# Designing a nanobody against YbaQ

The target is the HTH-type transcriptional regulator YbaQ from Sulfurospirillum diekertiae.

Target sequence: MKMMHREPTHPGVFLEEDYFKPLGLTHEEAAKLLGIDISMLEALLQKELRVSQELAMRLERVFKTEWEFWVNAQRAYDVWRQNQINTNTKV

Starting nanobody, numbered sequentially along the chain: EVQLVESGGGLVQTGGSLRLSCTASGSISDLILMGWYRQVPGTQYELVAGIFSNGYKKYEDSVKGRFTISRDNAKNTLYLQMNSLKPEDTGMYYCAGFLARIRSLSWGQGTQVTVSS

Modelled complex:
Amino acid sequence: MKMMHREPTHPGVFLEEDYFKPLGLTHEEAAKLLGIDISMLEALLQKELRVSQELAMRLERVFKTEWEFWVNAQRAYDVWRQNQINTNTKV
Amino acid sequence: EVQLVESGGGLVQTGGSLRLSCTASGSISDLILMGWYRQVPGTQYELVAGIFSNGYKKYEDSVKGRFTISRDNAKNTLYLQMNSLKPEDTGMYYCAGFLARIRSLSWGQGTQVTVSS
């Protein structure tokens, strides 16, 4: 009934806004730096891919932000998304 | 805290060369990129050349083949070899470092490059 929570920032949004844009990285360049397929990167940026611990460790190696930050951001998004699903099934 | 000290600017004729250097000190363990930016007319700065902590190098299209970026990791010093300089390369060149903990650039004071025709 009351406003629950606003959508937490997905890890993909952090990547695009706080890293790729200020660093001038195209998605192709970023995928090469991370050693992942560009389709995988684009899925992450569209919030369609979860950050695994393995991906989080790649992000730490390239971008120097601890892997825990990425996993925690994903967890916050997952909790929020599950709450949205639960709310939508309460009719 | 990060400090960036650049040098090597100056006046040079068209077709000449300059070598810029920049030393980073302070809390630099989370530097992702060190690079050279120059001011584009208006309010925007553009990356001229940068080197990431993993060794990946990025160049603006207009300087490819003329400028070479390199880094001495032991001294945390970045170099930009600028060859075949053109009057269009004239400007203030800033050394900058991207710090992961603040997700932003830290800037040096700048060094002037002037290319005469």

All structures and outcomes here are computed predictions, untested by experiment.

## 1. I32V

The binder's Ile32, in CDR1, rests against target Phe63 and Lys64. Is the I32V variant a poorer binder than the starting design?

No, it is predicted to be a far better one, and it becomes the parent sequence. Valine keeps both contacts, so they do not explain the gain, though a smaller side chain may fit more comfortably.

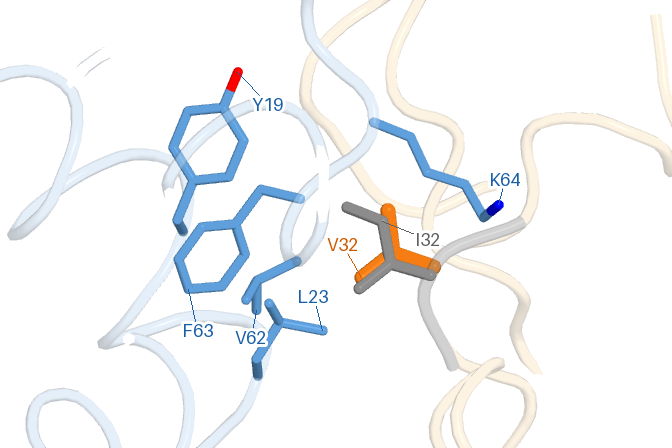
I32V, with the old side chain gray, the new one orange, and target residues including Phe63 and Lys64 blue. Each close-up shows one of several predicted models, with close polar atoms joined by dashes; the text follows the consensus of the predictions, so the two can differ.

## 2. F52M/A100Y

In the binder, Phe52 of CDR2 lies against target Leu23 and Leu25, and Ala100 of CDR3 meets target Lys64. Does F52M/A100Y disrupt association?

Yes, predicted association is severely disrupted, and the parent stays. No reliable binding arrangement emerges. Methionine may cover the leucines poorly, or tyrosine may crowd Lys64; the pair cannot tell us which.

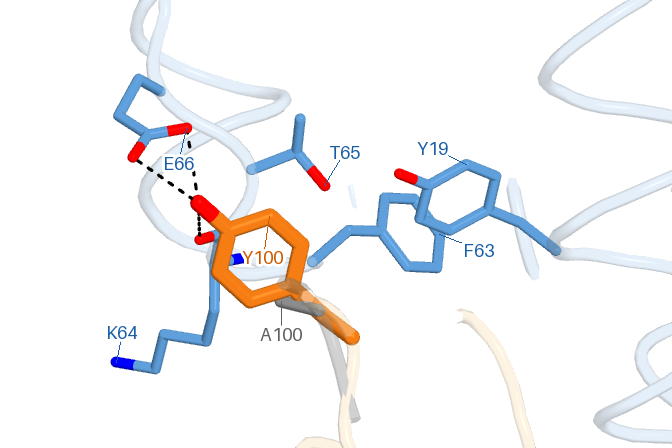
A100Y beside target Tyr19, Phe63, Lys64, Thr65 and Glu66.

## 3. L105F

The binder's Leu105, in CDR3, only grazes target Pro22. With L105F, does the binder hold on any differently?

Not really; its predicted hold is about the same, so leucine stays. Phenylalanine sits more fully against Pro22, but the extra contact seems to add little.

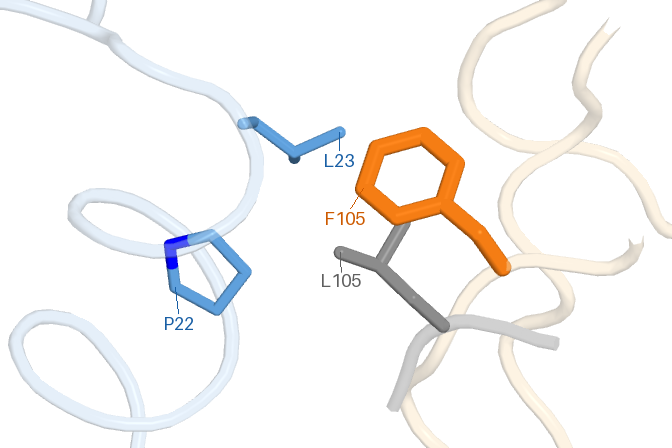
L105F beside target Pro22 and Leu23.

## 4. S53D

The binder's Ser53, in CDR2, just brushes target Lys64. Which better describes the S53D variant, a stronger binder than the parent or a weaker one?

A stronger binder, by prediction, and it becomes the parent sequence. Aspartate lies against Lys64 and forms a salt bridge with it, while the backbone of binder Ser29 gains a hydrogen bond to the same lysine. Pairing opposite charges probably accounts for the improvement.

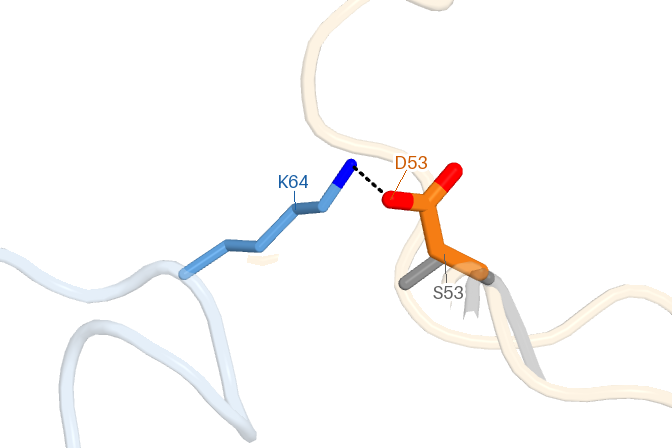
S53D beside target Lys64.

## 5. V32Y/F98N

Binder Val32 contacts target Phe63 and Lys64, while binder Phe98, in CDR3, covers target Asp18, Tyr19, Pro22 and Leu23. Does V32Y/F98N raise binding?

It doesn't; predicted binding falls sharply, and both mutations are dropped. The complex cannot be modelled with confidence. Tyrosine may be too large at 32, and polar asparagine may suit the largely hydrophobic patch poorly, but neither is tested alone.

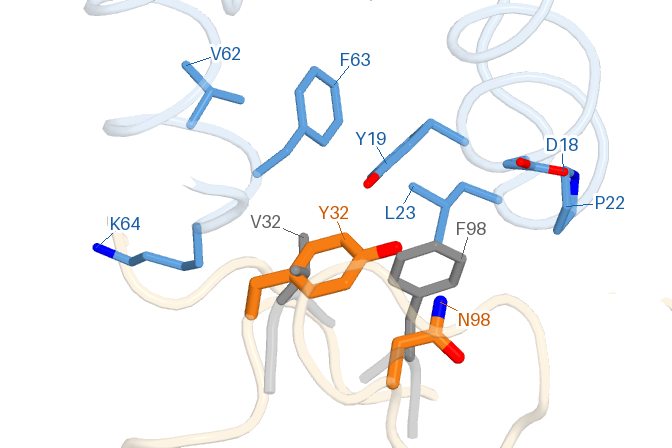
V32Y/F98N among target Asp18, Tyr19, Pro22, Leu23, Phe63 and Lys64.

## 6. L105G

In the current parent, binder Leu105 leans on target Pro22. Does L105G tend to improve or spoil binding?

It is predicted to spoil it badly, so leucine stays. The variant has no dependable placement on the target. Glycine removes the side chain and frees the backbone, which may sacrifice both the proline contact and the shape of CDR3.

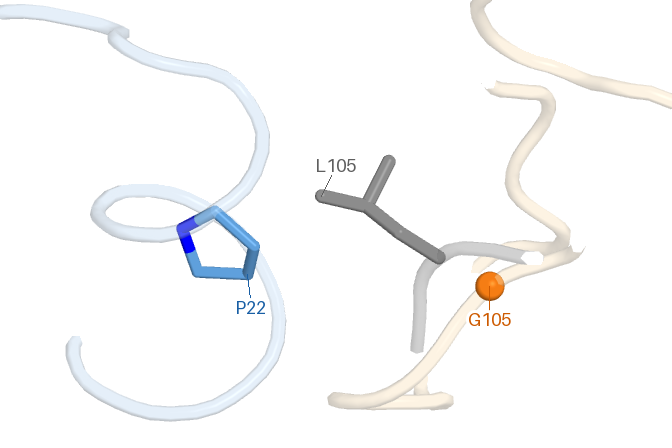
L105G near target Pro22, with the variant laid onto the earlier design's pose.

## 7. L105F

L105F returns, now alongside Asp53, with binder Leu105 resting on target Pro22. Is this variant a poorer binder than the parent?

No, it is predicted to be equivalent, and the parent stays. Phenylalanine keeps the proline contact. Elsewhere, binder Ser29 and Tyr37 lose hydrogen bonds to target Lys64 and Pro22 respectively, and binder Phe98 leaves target Asp18, at no evident cost. Either bulky hydrophobic residue seems adequate at 105.

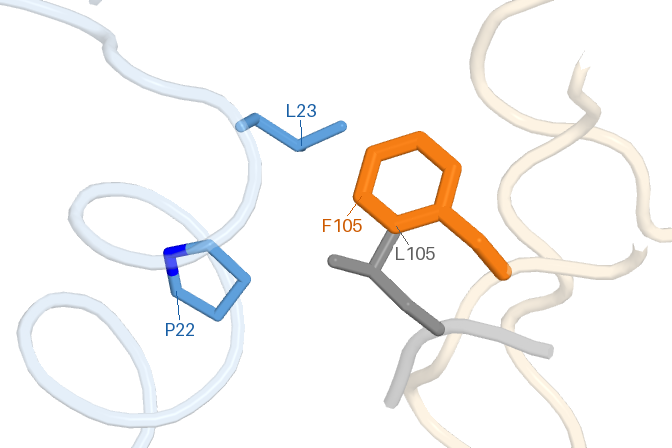
L105F near target Pro22 and Leu23.

## 8. S29Y

The binder's Ser29, in CDR1, hydrogen bonds through its backbone to target Lys64. Does S29Y disrupt association?

No, predicted association is essentially unaffected, and serine is retained. Tyrosine only skims Lys64 and the hydrogen bond disappears, suggesting that this bond contributes little.

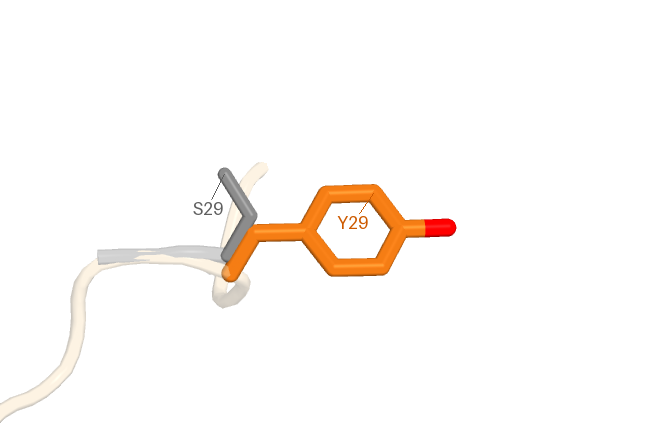
S29Y, with no target residue close enough to be drawn.

## 9. Y56V

The binder's Tyr56, in CDR2, hydrogen bonds to target Glu29 and lies against target Leu33. If we swap in Y56V, does the hold change?

Not really; the modelled hold is much as before, and tyrosine stays. Valine keeps the leucine contact but loses the hydrogen bond. Binder Ser29 also loses its bond to target Lys64, and binder Leu105 eases off target Pro22. A modest hydrophobic contact appears sufficient at 56.

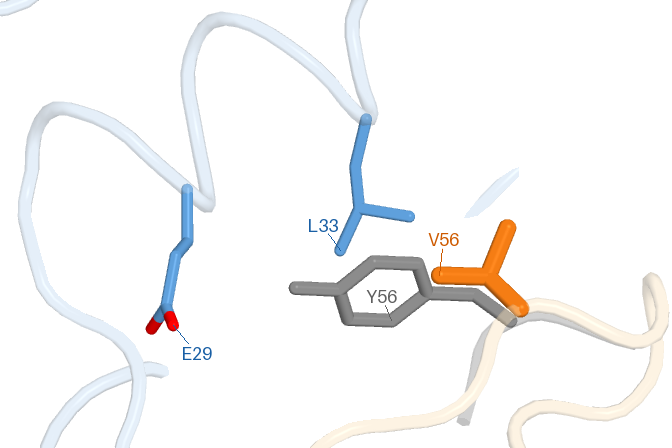
Y56V beside target Glu29 and Leu33.

## 10. N54T/F98L

Binder Asn54, in CDR2, lightly touches target Leu33, and binder Phe98 spans target Asp18, Tyr19, Pro22 and Leu23. Is N54T/F98L a stronger binder than the parent or a weaker one?

A much weaker one, by prediction, so it is set aside. No convincing complex forms in the model. Leucine is hydrophobic but may not replace a broad aromatic ring, although threonine could also be responsible.

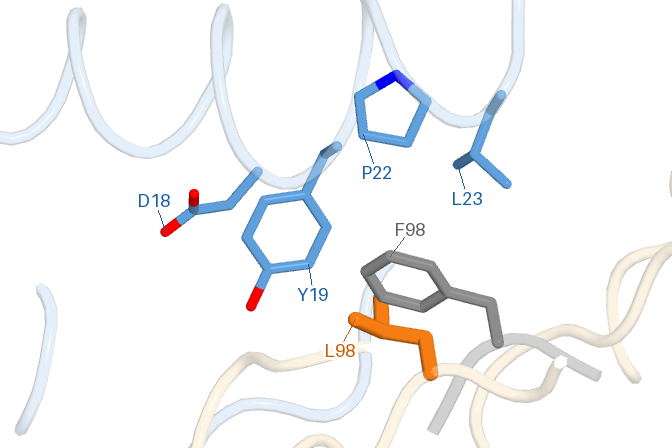
F98L beside target Asp18, Tyr19, Pro22 and Leu23.

## 11. V32F/F98M

Binder Val32 sits against target Phe63 and Lys64, and binder Phe98 against target Asp18, Tyr19, Pro22 and Leu23. Does V32F/F98M raise binding?

It doesn't; predicted binding drops steeply, and the parent stands. The binder's position becomes uncertain. Each replacement of Phe98 has accompanied a large loss, hinting that its ring matters, but always with a second mutation. Here, crowding at 32 is also plausible.

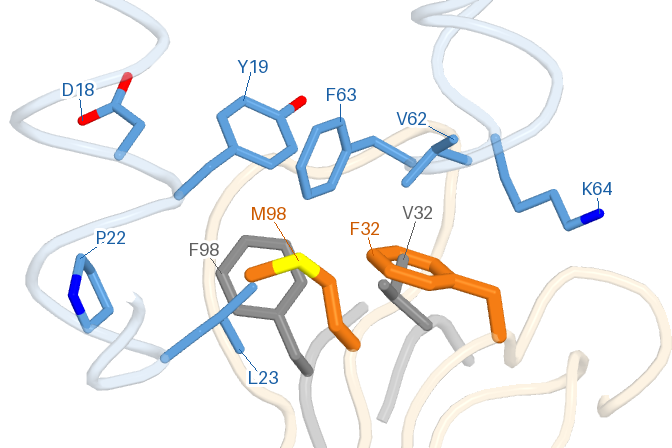
V32F/F98M among target Asp18, Tyr19, Pro22, Leu23, Phe63 and Lys64.

## 12. N54V/S104G

Binder Asn54 grazes target Leu33, while binder Ser104, in CDR3, makes no consistent target contact. Does N54V/S104G tend to improve or spoil binding?

It is predicted to improve it, and this variant becomes the parent sequence. Val54 brushes target Leu33, Arg61 and Val62, while Gly104 still has no regular partner. Binder Val32 gains contact with target Leu23 and binder Tyr56 settles against target Glu29, though binder Ser29 loses its hydrogen bond. Valine may suit these partly hydrophobic surroundings, or glycine may let CDR3 adjust; neither can be credited alone.

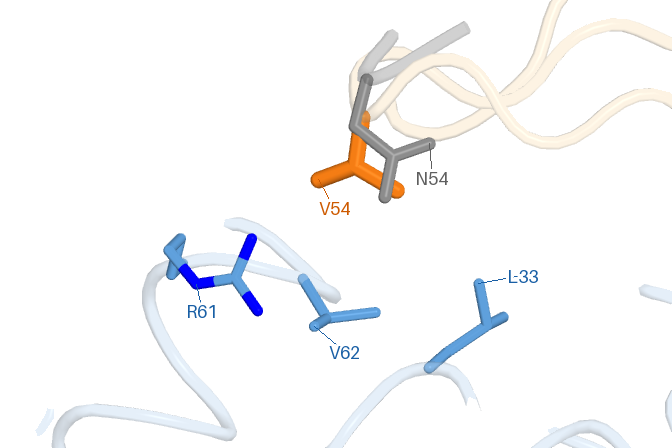
N54V beside target Leu33, Arg61 and Val62.

## 13. Y56F/L105F

Binder Tyr56 contacts target Glu29 and Leu33, hydrogen bonding to the glutamate, and binder Leu105 now just reaches target Pro22. Is Y56F/L105F a poorer binder than the parent?

No, the prediction is about equal, so neither mutation is kept. Phe56 retains both contacts without the hydrogen bond, and Phe105 rests on Pro22. Small shifts elsewhere include binder Phe52 reaching target Leu33. Again, the hydroxyl at 56 looks dispensable.

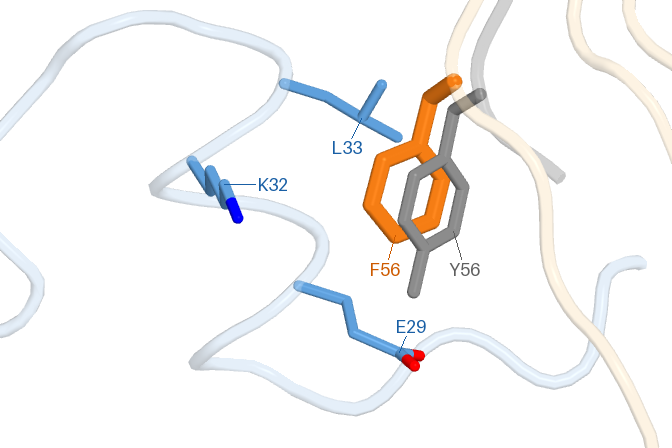
Y56F beside target Glu29, Lys32 and Leu33.

## 14. K58L

The binder's Lys58, in CDR2, lies against target Gly24 and Glu29, hydrogen bonding to the glycine's backbone and forming a salt bridge with the glutamate. Does K58L disrupt association?

Yes, predicted association is weakened, and lysine stays. Leucine contacts target Leu25 and Glu29 but can make neither polar interaction, and binder Tyr56 also loses Glu29. New packing, such as binder Val54 against target Arg61, apparently cannot make up for the lysine's charged tip.

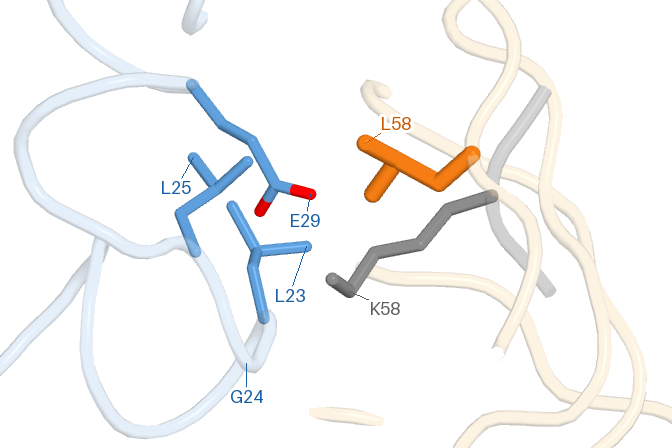
K58L beside target Leu23, Gly24, Leu25 and Glu29.

## 15. F52I

Binder Phe52 covers target Leu23 and Leu25. With F52I, does the binder hold on any differently?

Yes, its predicted hold is far weaker, so phenylalanine stays. No trustworthy bound arrangement is found. This single mutation suggests that hydrophobicity alone is insufficient: the leucines probably favor a flat ring, which would also fit the earlier loss with F52M/A100Y.

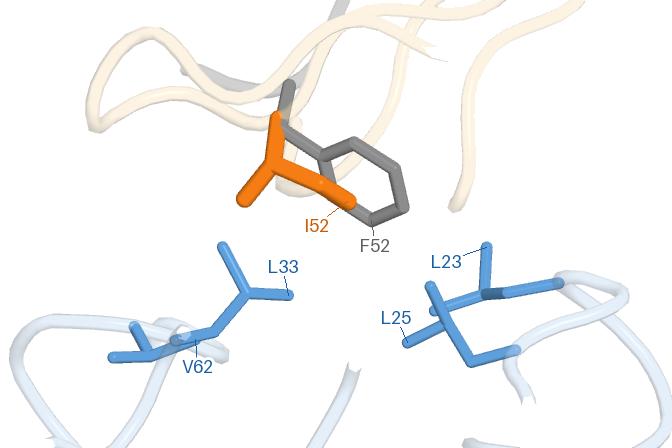
F52I beside target Leu23, Leu25, Leu33 and Val62.

## 16. L31F

The binder's Leu31, in CDR1, makes glancing contact with target Lys64. Is L31F a stronger binder than the parent or a weaker one?

Neither; it is predicted to bind equivalently, and leucine stays. Phenylalanine also only grazes Lys64, and neighboring contacts shift without a net effect. This position probably lies at the margin of the interface.

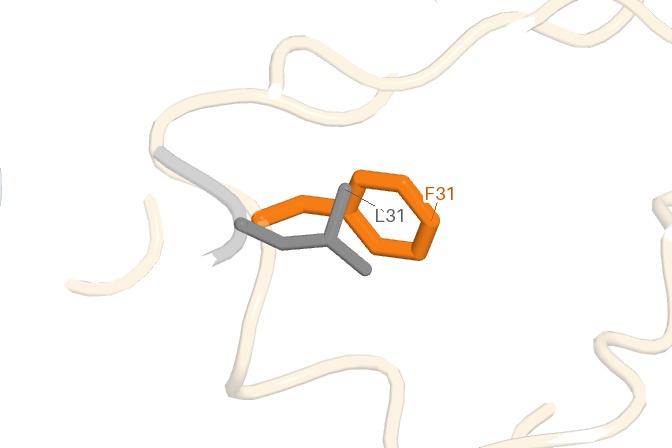
L31F, with no target residue near enough to be drawn.

## What the target wants from a binder

The best design carries I32V/S53D/N54V/S104G. It is predicted to bind far better than the start, with moderate confidence in its modelled interface.

Final sequence: EVQLVESGGGLVQTGGSLRLSCTASGSISDLVLMGWYRQVPGTQYELVAGIFDVGYKKYEDSVKGRFTISRDNAKNTLYLQMNSLKPEDTGMYYCAGFLARIRGLSWGQGTQVTVSS

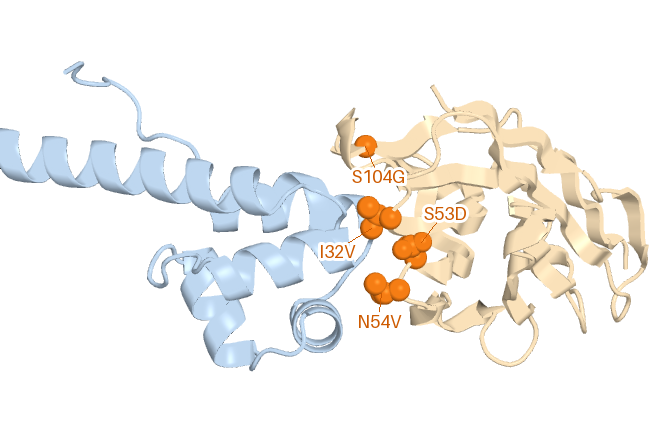
The final complex, with the target pale blue, the binder pale orange, and side chains that differ from the start as orange spheres.

The predictions favor a hydrophobic center around target Tyr19, Pro22, Leu23, Leu25 and Phe63. On the binder, this means a compact valine at 32, phenylalanine at 52, leucine or phenylalanine at 105, and probably phenylalanine at 98. Val54 and Gly104 are supported only as a pair.

Around that center, they favor complementary charges: binder Asp53 for target Lys64, and binder Lys58 for target Glu29. Binder Arg103 pairs with target Asp18 and binder Leu33 contacts target Leu23, but neither is varied. Binder positions 29, 31 and 56 tolerate the changes tried.

The predictions argue against isoleucine at 52, glycine at 105 and uncharged leucine at 58. Aromatic residues at 32, tyrosine at 100 and replacements of Phe98 are also suspect, though each is seen only with another mutation.